Q: A tryptophan sits among the beta strands of this site, on a SIMPL domain-containing protein from Actinomycetes. How does the 63-residue minibinder meet it?

Target: MPTIAVSGSTVQHHPAERGTVRLAITFTGDRRDHVFRAAEKLHGSVVAQAKEHVAAGAATWWGSDRVVAWSYDEWVKPKPHQDGVKVRRFRASAAVRVKFADFAALGAWVSDVGVLEGIQVQGIEWALTEKRRDAVVAQVRTAAAQDAVTRAQAYADALGLGPVRLLAVYEDGLRPHVSAGAPGPVAFGARAMAADAGGGAFELRPDDIDVHAELTADFEAGTSA

Starting binder: MVKWEPVEVPVWVGDRLLQRLPVEQTEDGNLRLLDGTVLTLDQADEYARALAAAYREENDEED

Modelled complex:
Amino acid sequence: MPTIAVSGSTVQHHPAERGTVRLAITFTGDRRDHVFRAAEKLHGSVVAQAKEHVAAGAATWWGSDRVVAWSYDEWVKPKPHQDGVKVRRFRASAAVRVKFADFAALGAWVSDVGVLEGIQVQGIEWALTEKRRDAVVAQVRTAAAQDAVTRAQAYADALGLGPVRLLAVYEDGLRPHVSAGAPGPVAFGARAMAADAGGGAFELRPDDIDVHAELTADFEAGTSA
Amino acid sequence: MVKWEPVEVPVWVGDRLLQRLPVEQTEDGNLRLLDGTVLTLDQADEYARALAAAYREENDEED
């Protein structure tokens, strides 16, 4: 009886449910205490705003590391015709992350904080909730298996072979006779979103989260009974 | 001959200073790690925070 080996695959597109913005706070200058205090003041304000968004239900959590300070040297020329002078500079920095469920609030907040001196919006990570992600993974795996059955039966039908029967299912890279090189059996993709930290509010429109599953399966065609 | 003082980027986990990363300043003001990787000042901050996060995940932050 002939064997039919096929792949099955499915992609689903799901709207993002969470957006985590990453902010960097950075100040540099000639005096360590000045840069540290400036960074602490801005950091405290940003954290207070993050707490307000969590309390209002617009965000689900926030996190930050402490403000840290360190020093480095910079060569500067006081005048174009003079040798450079080594100047000790100080840097104070912190990072803040806030996970939003309310994307209008996220967009408004990024617009408000993104124009502040010392703030850099480093990007937004889009995601599904953990529960939704688990459910979607189960759905795409199921659909990928059903796609493999459909393909195998279509080949059997075209060749006049009758119904197919499953022999084996392999997640990508687990088939004994095939070199691994493809992505894993379930892949998650979030499309890149450029954040504009200029003035004014802007509308955030994240692309869908793509969830993909792929497997291979072996079938026997022309089965007995 | 240009002389550069050693630069050390602090890595904090909570209130603990985990380590000070020794780096060498390049002539253009960037930082070179021991493995030869060249980072800007902003990237060095990000790198230190990434090390802290990785330490937290591996050693005592599962609860």

A: The binder surrounds that residue, Trp70, with Val7, Val9, Pro10 and Leu31 from its strands and Leu41, Ala44 and Asp45 from its helix. All structures and changes in binding discussed here come from computation, not measurement.

Q: What does L31F/D45Q/E46N do? Binder Leu31 rests on target Trp70, Asp45 hydrogen-bonds to target Trp70 and Ser93 and pairs with Arg91, and Glu46 hydrogen-bonds to target Gln122.

A: Predicted binding is reduced, and the variant has no reliable pose. Losing the charge of Asp45 or crowding Trp70 could be responsible, but the replacements cannot be separated.

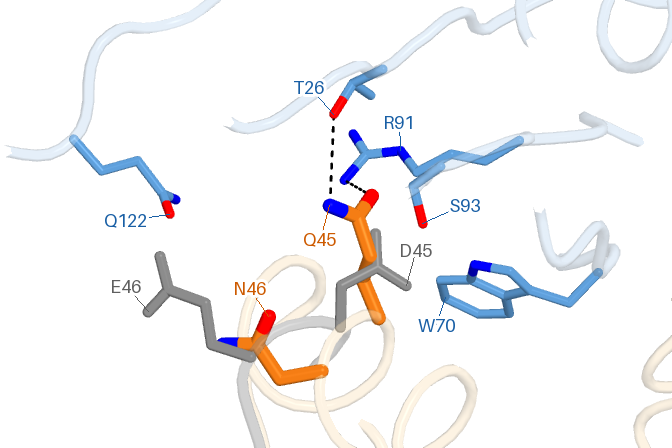
D45Q and E46N near target Trp70, Arg91, Ser93 and Gln122, with old side chains gray, new ones orange and target residues blue. Only one of the repeated predictions is pictured each time, with dashes for its possible hydrogen bonds; the discussion ignores those that don't recur across predictions.

Q: And W4M/V7W/A44D? Binder Trp4, in a loop, lies against target Asp73 and Trp75, Val7 against Trp70 and Tyr72, and Ala44 against Trp70.

A: Predicted binding is greatly reduced, so the start remains the working design. No dependable pose emerges, though a bulky ring and a new charge beside Trp70 may both fit poorly.

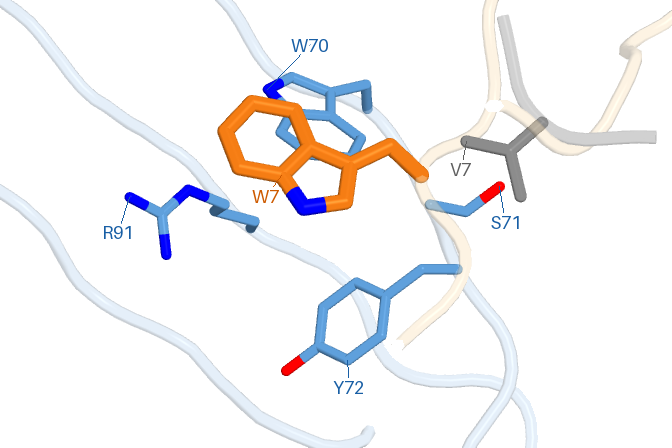
V7W, laid onto the earlier pose, near target Trp70 and Tyr72.

Q: What about W12F alone? Binder Trp12, on the first strand, contacts target Arg66 and Val68.

A: Predicted binding is improved, and this becomes the working design. Phe12 touches the same residues. The smaller ring may fit more easily, although the contacts do not explain the gain.

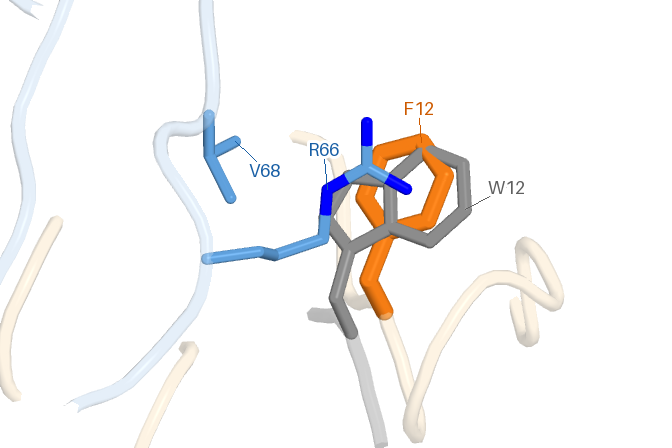
W12F beside target Arg66 and Val68.

Q: In E27P/D42A, binder loop residue Glu27 only grazes target Trp75, while helical Asp42 forms a salt bridge with target Arg91. What happens?

A: Predicted binding is essentially unchanged, and the variant is not kept. Pro27 still grazes Trp75, Ala42 hardly reaches Arg91, and binder Trp4 leaves target Lys86. The Asp42 bridge seems dispensable, perhaps because Asp45 also pairs with Arg91.

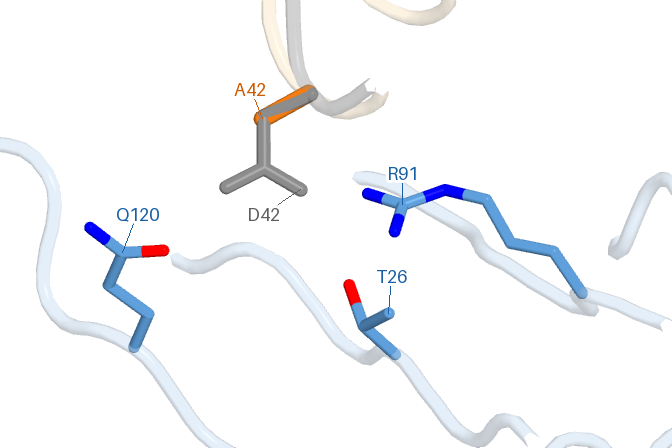
D42A near target Thr26, Arg91 and Gln120.

Q: How does D15Y/E46D fare? Binder Asp15, in a loop, pairs with target Arg66, and Glu46 has its hydrogen bond to Gln122.

A: Predicted binding is sharply reduced. The binder shifts, with Tyr15 on target Phe36 and Asp46 lacking a steady partner. Binder Phe12 gains target Arg32 and Ala69, but Val7 and Pro10 come off Trp70. The lost polar links and packing probably outweigh the gains.

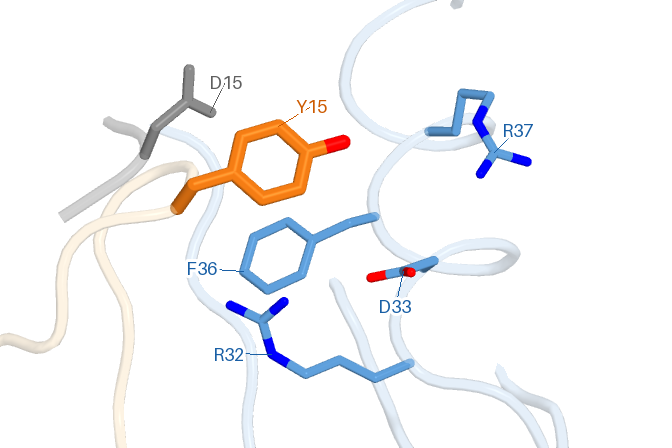
D15Y near target Arg32 and Phe36, with the old binder laid onto the new pose.

Q: D42N/D45V neutralizes both binder aspartates that pair with target Arg91, including the one bonded to Trp70 and Ser93. What follows?

A: Predicted binding is greatly reduced, with no trustworthy pose. Since alanine is tolerated at 42, suspicion falls on Val45, whose side chain can form neither hydrogen bonds nor a salt bridge.

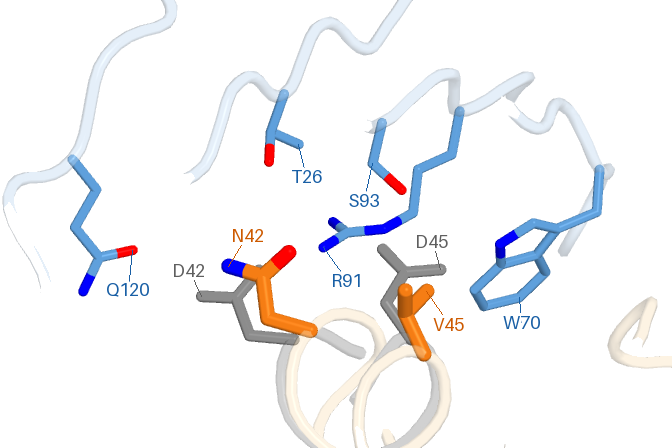
D45V and D42N, laid onto the earlier pose, near target Trp70, Arg91 and Ser93.

Q: What of P10E/D63S? Binder Pro10 sits against target Val68 and Trp70, and the terminal Asp63 has no lasting contact.

A: Predicted binding is improved, and both replacements join the working design. The pose shifts, and Glu10 hydrogen-bonds backbone to backbone with target Ser71, while Ser63 stays free. Binder Glu8 gains a backbone hydrogen bond to target Arg88, though Val7 and Val9 leave Trp70. Proline lacks a backbone NH, so its removal plausibly helps the strands pair, but P10E is not isolated here.

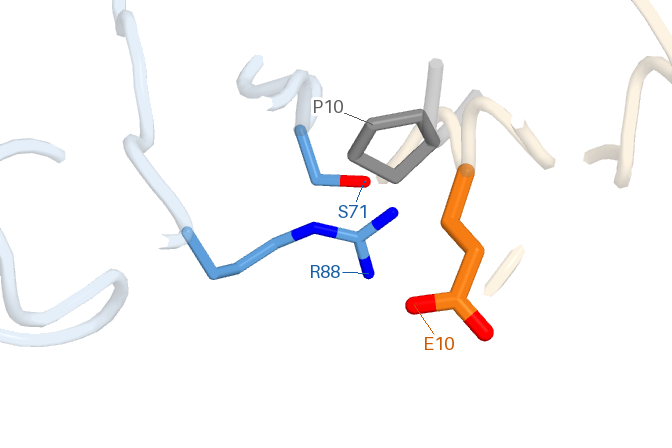
P10E by target Ser71 and Arg88, with the old binder laid onto the new pose.

Q: Binder Val7 now leans on target Asp73. What does V7Y do?

A: It reduces predicted binding. Tyr7 reaches target Tyr72 as well as Asp73, and binder Val9 regains Trp70. However, binder Glu8 loses its bond to Arg88, and Glu5 and Gln25 lose packing on target Trp75 and Asp73, respectively. The large ring seems to displace its neighbours.

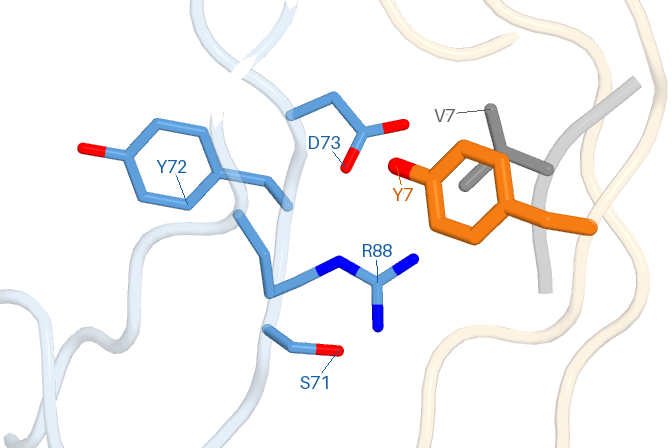
V7Y near target Tyr72, Asp73 and Arg88.

Q: And V7I/T26D/L41M? Binder Val7 contacts target Asp73, Thr26 on the second strand brushes Trp75, and Leu41 lies against Trp70 and Tyr72.

A: This variant improves predicted binding and becomes the working design. Met41 keeps both rings and adds target Arg91, Ile7 only skims Tyr72 and Asp73, and Asp26 has no steady partner. Binder Val9 returns to Trp70, and Glu10 pairs with target Arg88. Flexible methionine may suit this surface, though the credit belongs to the set.

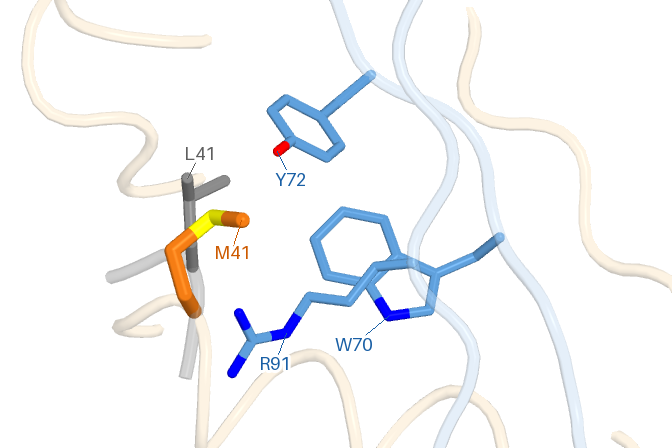
L41M against target Trp70, Tyr72 and Arg91.

Q: M41E/R49I replaces that methionine and binder Arg49, which reaches from the helix to pair with target Asp65, hydrogen-bond to Ser93 and touch Val68 and Ala94. The result?

A: Predicted binding is strongly reduced. Glu41 forms a salt bridge with Arg91 but gives up both rings. Ile49 touches Asp65 and Ala94 without the polar bonds. Either loss could matter, and the new bridge apparently cannot compensate.

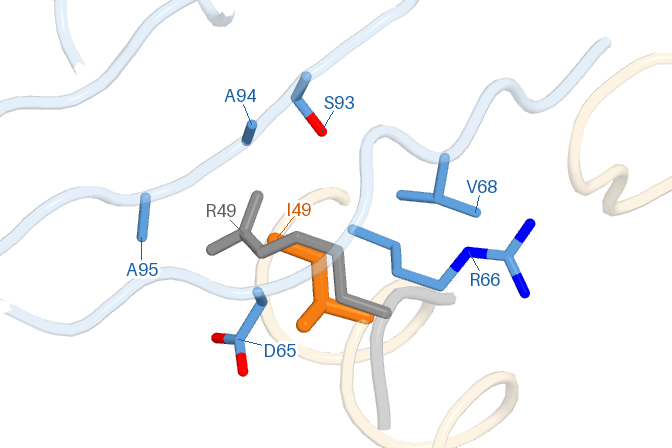
R49I near target Asp65, Val68, Ser93 and Ala94.

Q: What about E8G/F12V on the first strand? Binder Glu8 has its backbone bond to target Arg88, and Phe12 covers target Arg32 and Ala69 while pairing with the latter's backbone.

A: There is a large reduction in predicted binding. Val12 keeps the backbone bond but loses the packing, Gly8 merely brushes target Ser71 through Asp73, and binder Glu10 and Asp15 lose their salt bridges. Glycine may loosen the strand, and valine is probably too short to cover Arg32.

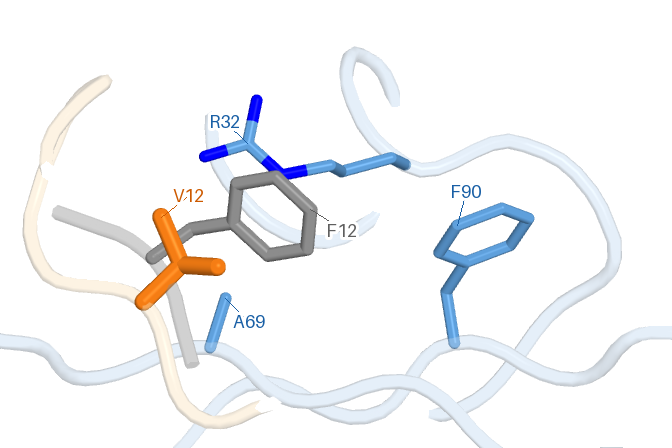
F12V near target Arg32, Ala69 and Phe90.

Q: E8A/V11D changes the same Glu8, along with binder Val11, which lightly touches target Val68, Ala69 and Trp70. How does that go?

A: Predicted binding is greatly reduced. Ala8 pairs with the backbone of target Asp73, Asp11 grazes Ala69 and Trp70, and binder Glu5 loses its bridge to target Lys86. These contacts hardly explain so large a drop, though aspartate's poor strand propensity may contribute.

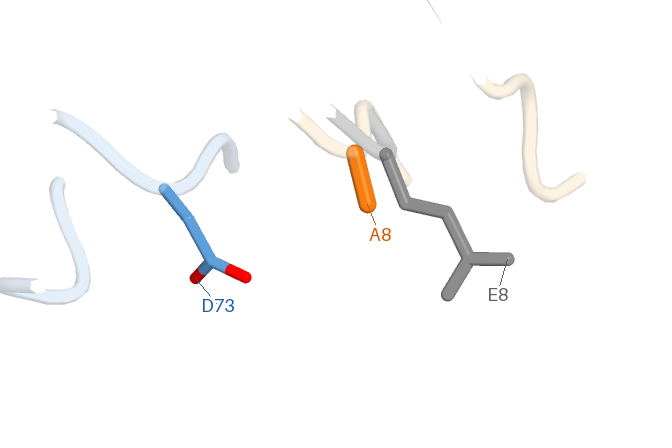
E8A beside target Asp73, with the old binder laid onto the new pose.

Q: Binder Gly29, on the third strand, has no regular contact with the target. What does G29L bring?

A: Predicted binding stays about the same, so glycine remains. Leu29 reaches target Tyr72 and Glu74, but this packing may be too exposed to add much.

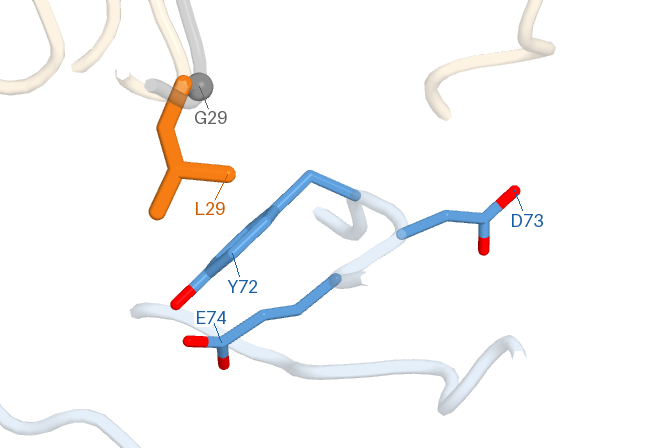
G29L near target Tyr72, Asp73 and Glu74.

Q: And E10Y/G14Y? Binder Glu10 bonds to target Ser71 and pairs with Arg88, and loop residue Gly14 has a backbone hydrogen bond to target Arg32.

A: Predicted binding is heavily reduced. Both tyrosines keep the backbone bonds, and Tyr14 adds target Phe36. But Arg88 loses its links to binder positions 8 and 10, and the Glu5 bridge to Lys86 breaks. The missing charge is a plausible cause, as is strain in a loop deprived of glycine.

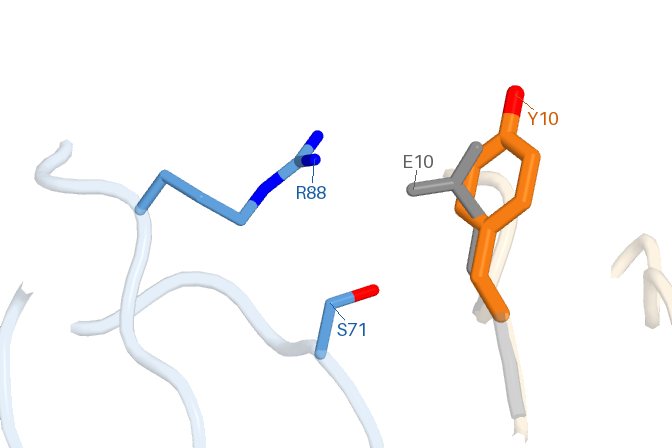
E10Y beside target Ser71 and Arg88.

Q: What happens with P22N, where the binder's second strand has no steady target contact?

A: Predicted binding is practically unchanged, and the working design stands. Asn22 finds no partner either, which probably explains it, although binder Ile7 settles against target Asp73.

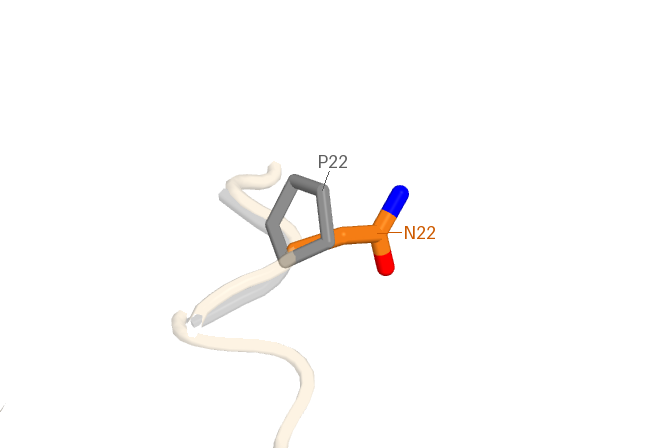
P22N, with no target residue close enough to draw.

Q: How about V13L/L34E? Binder Val13, on the first strand, touches target Arg66, while loop residue Leu34 makes no lasting contact.

A: Predicted binding shows no real change, and neither replacement is kept. Leu13 still meets Arg66, Glu34 stays free, and binder Ala52 picks up target Val68. Leucine seems to do the same job as valine.

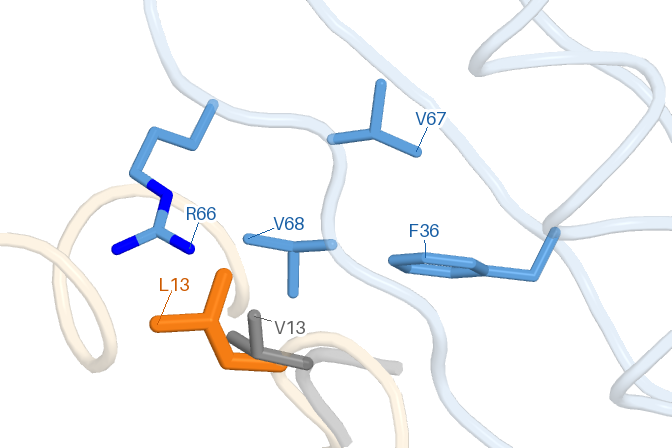
V13L near target Phe36, Arg66 and Val68.

Q: Which design is best overall?

A: The working design carrying V7I/P10E/W12F/T26D/L41M/D63S. Its predicted binding is greatly improved over the start, and its interface is modelled with confidence.

Final binder: MVKWEPIEVEVFVGDRLLQRLPVEQDEDGNLRLLDGTVLTMDQADEYARALAAAYREENDEES

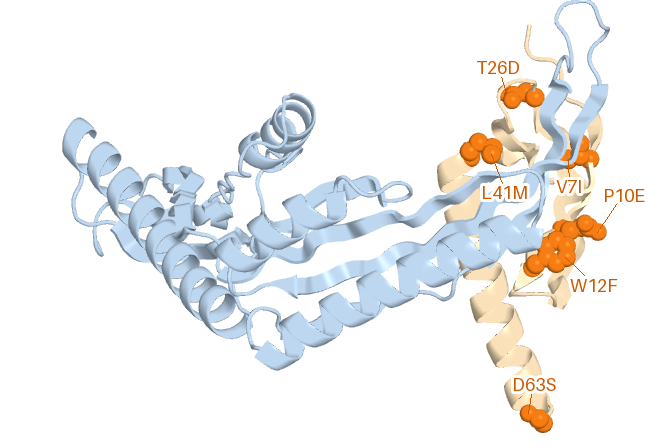
The whole final complex, with the target pale blue, the binder pale orange and side chains that differ from the start as orange spheres.

Q: So what does this target want from a binder?

A: The predictions favor a nonpolar cradle for target Trp70, built from binder Val9, Leu31, Met41, Ala44 and Ala48. Beside it, they favor an acid at binder position 45 for target Trp70 and Arg91, and arginine at 49 for target Asp65 and Ser93.

They also favor a binder strand that pairs with the backbone of target Ala69 and Ser71. It carries glutamate at 10 for target Arg88 and phenylalanine at 12 against target Arg32, flanked by acids at 5 and 15 for target Lys86 and Arg32. Binder positions 13, 22, 27, 29, 34 and 42 appear more forgiving.

They disfavor a large aromatic at binder position 7. Less certainly, because these replacements come in combinations, they disfavor removing the charge at 8, 10, 45 or 49, shrinking Phe12, and placing acids at 11, 41 or 44 near target Trp70.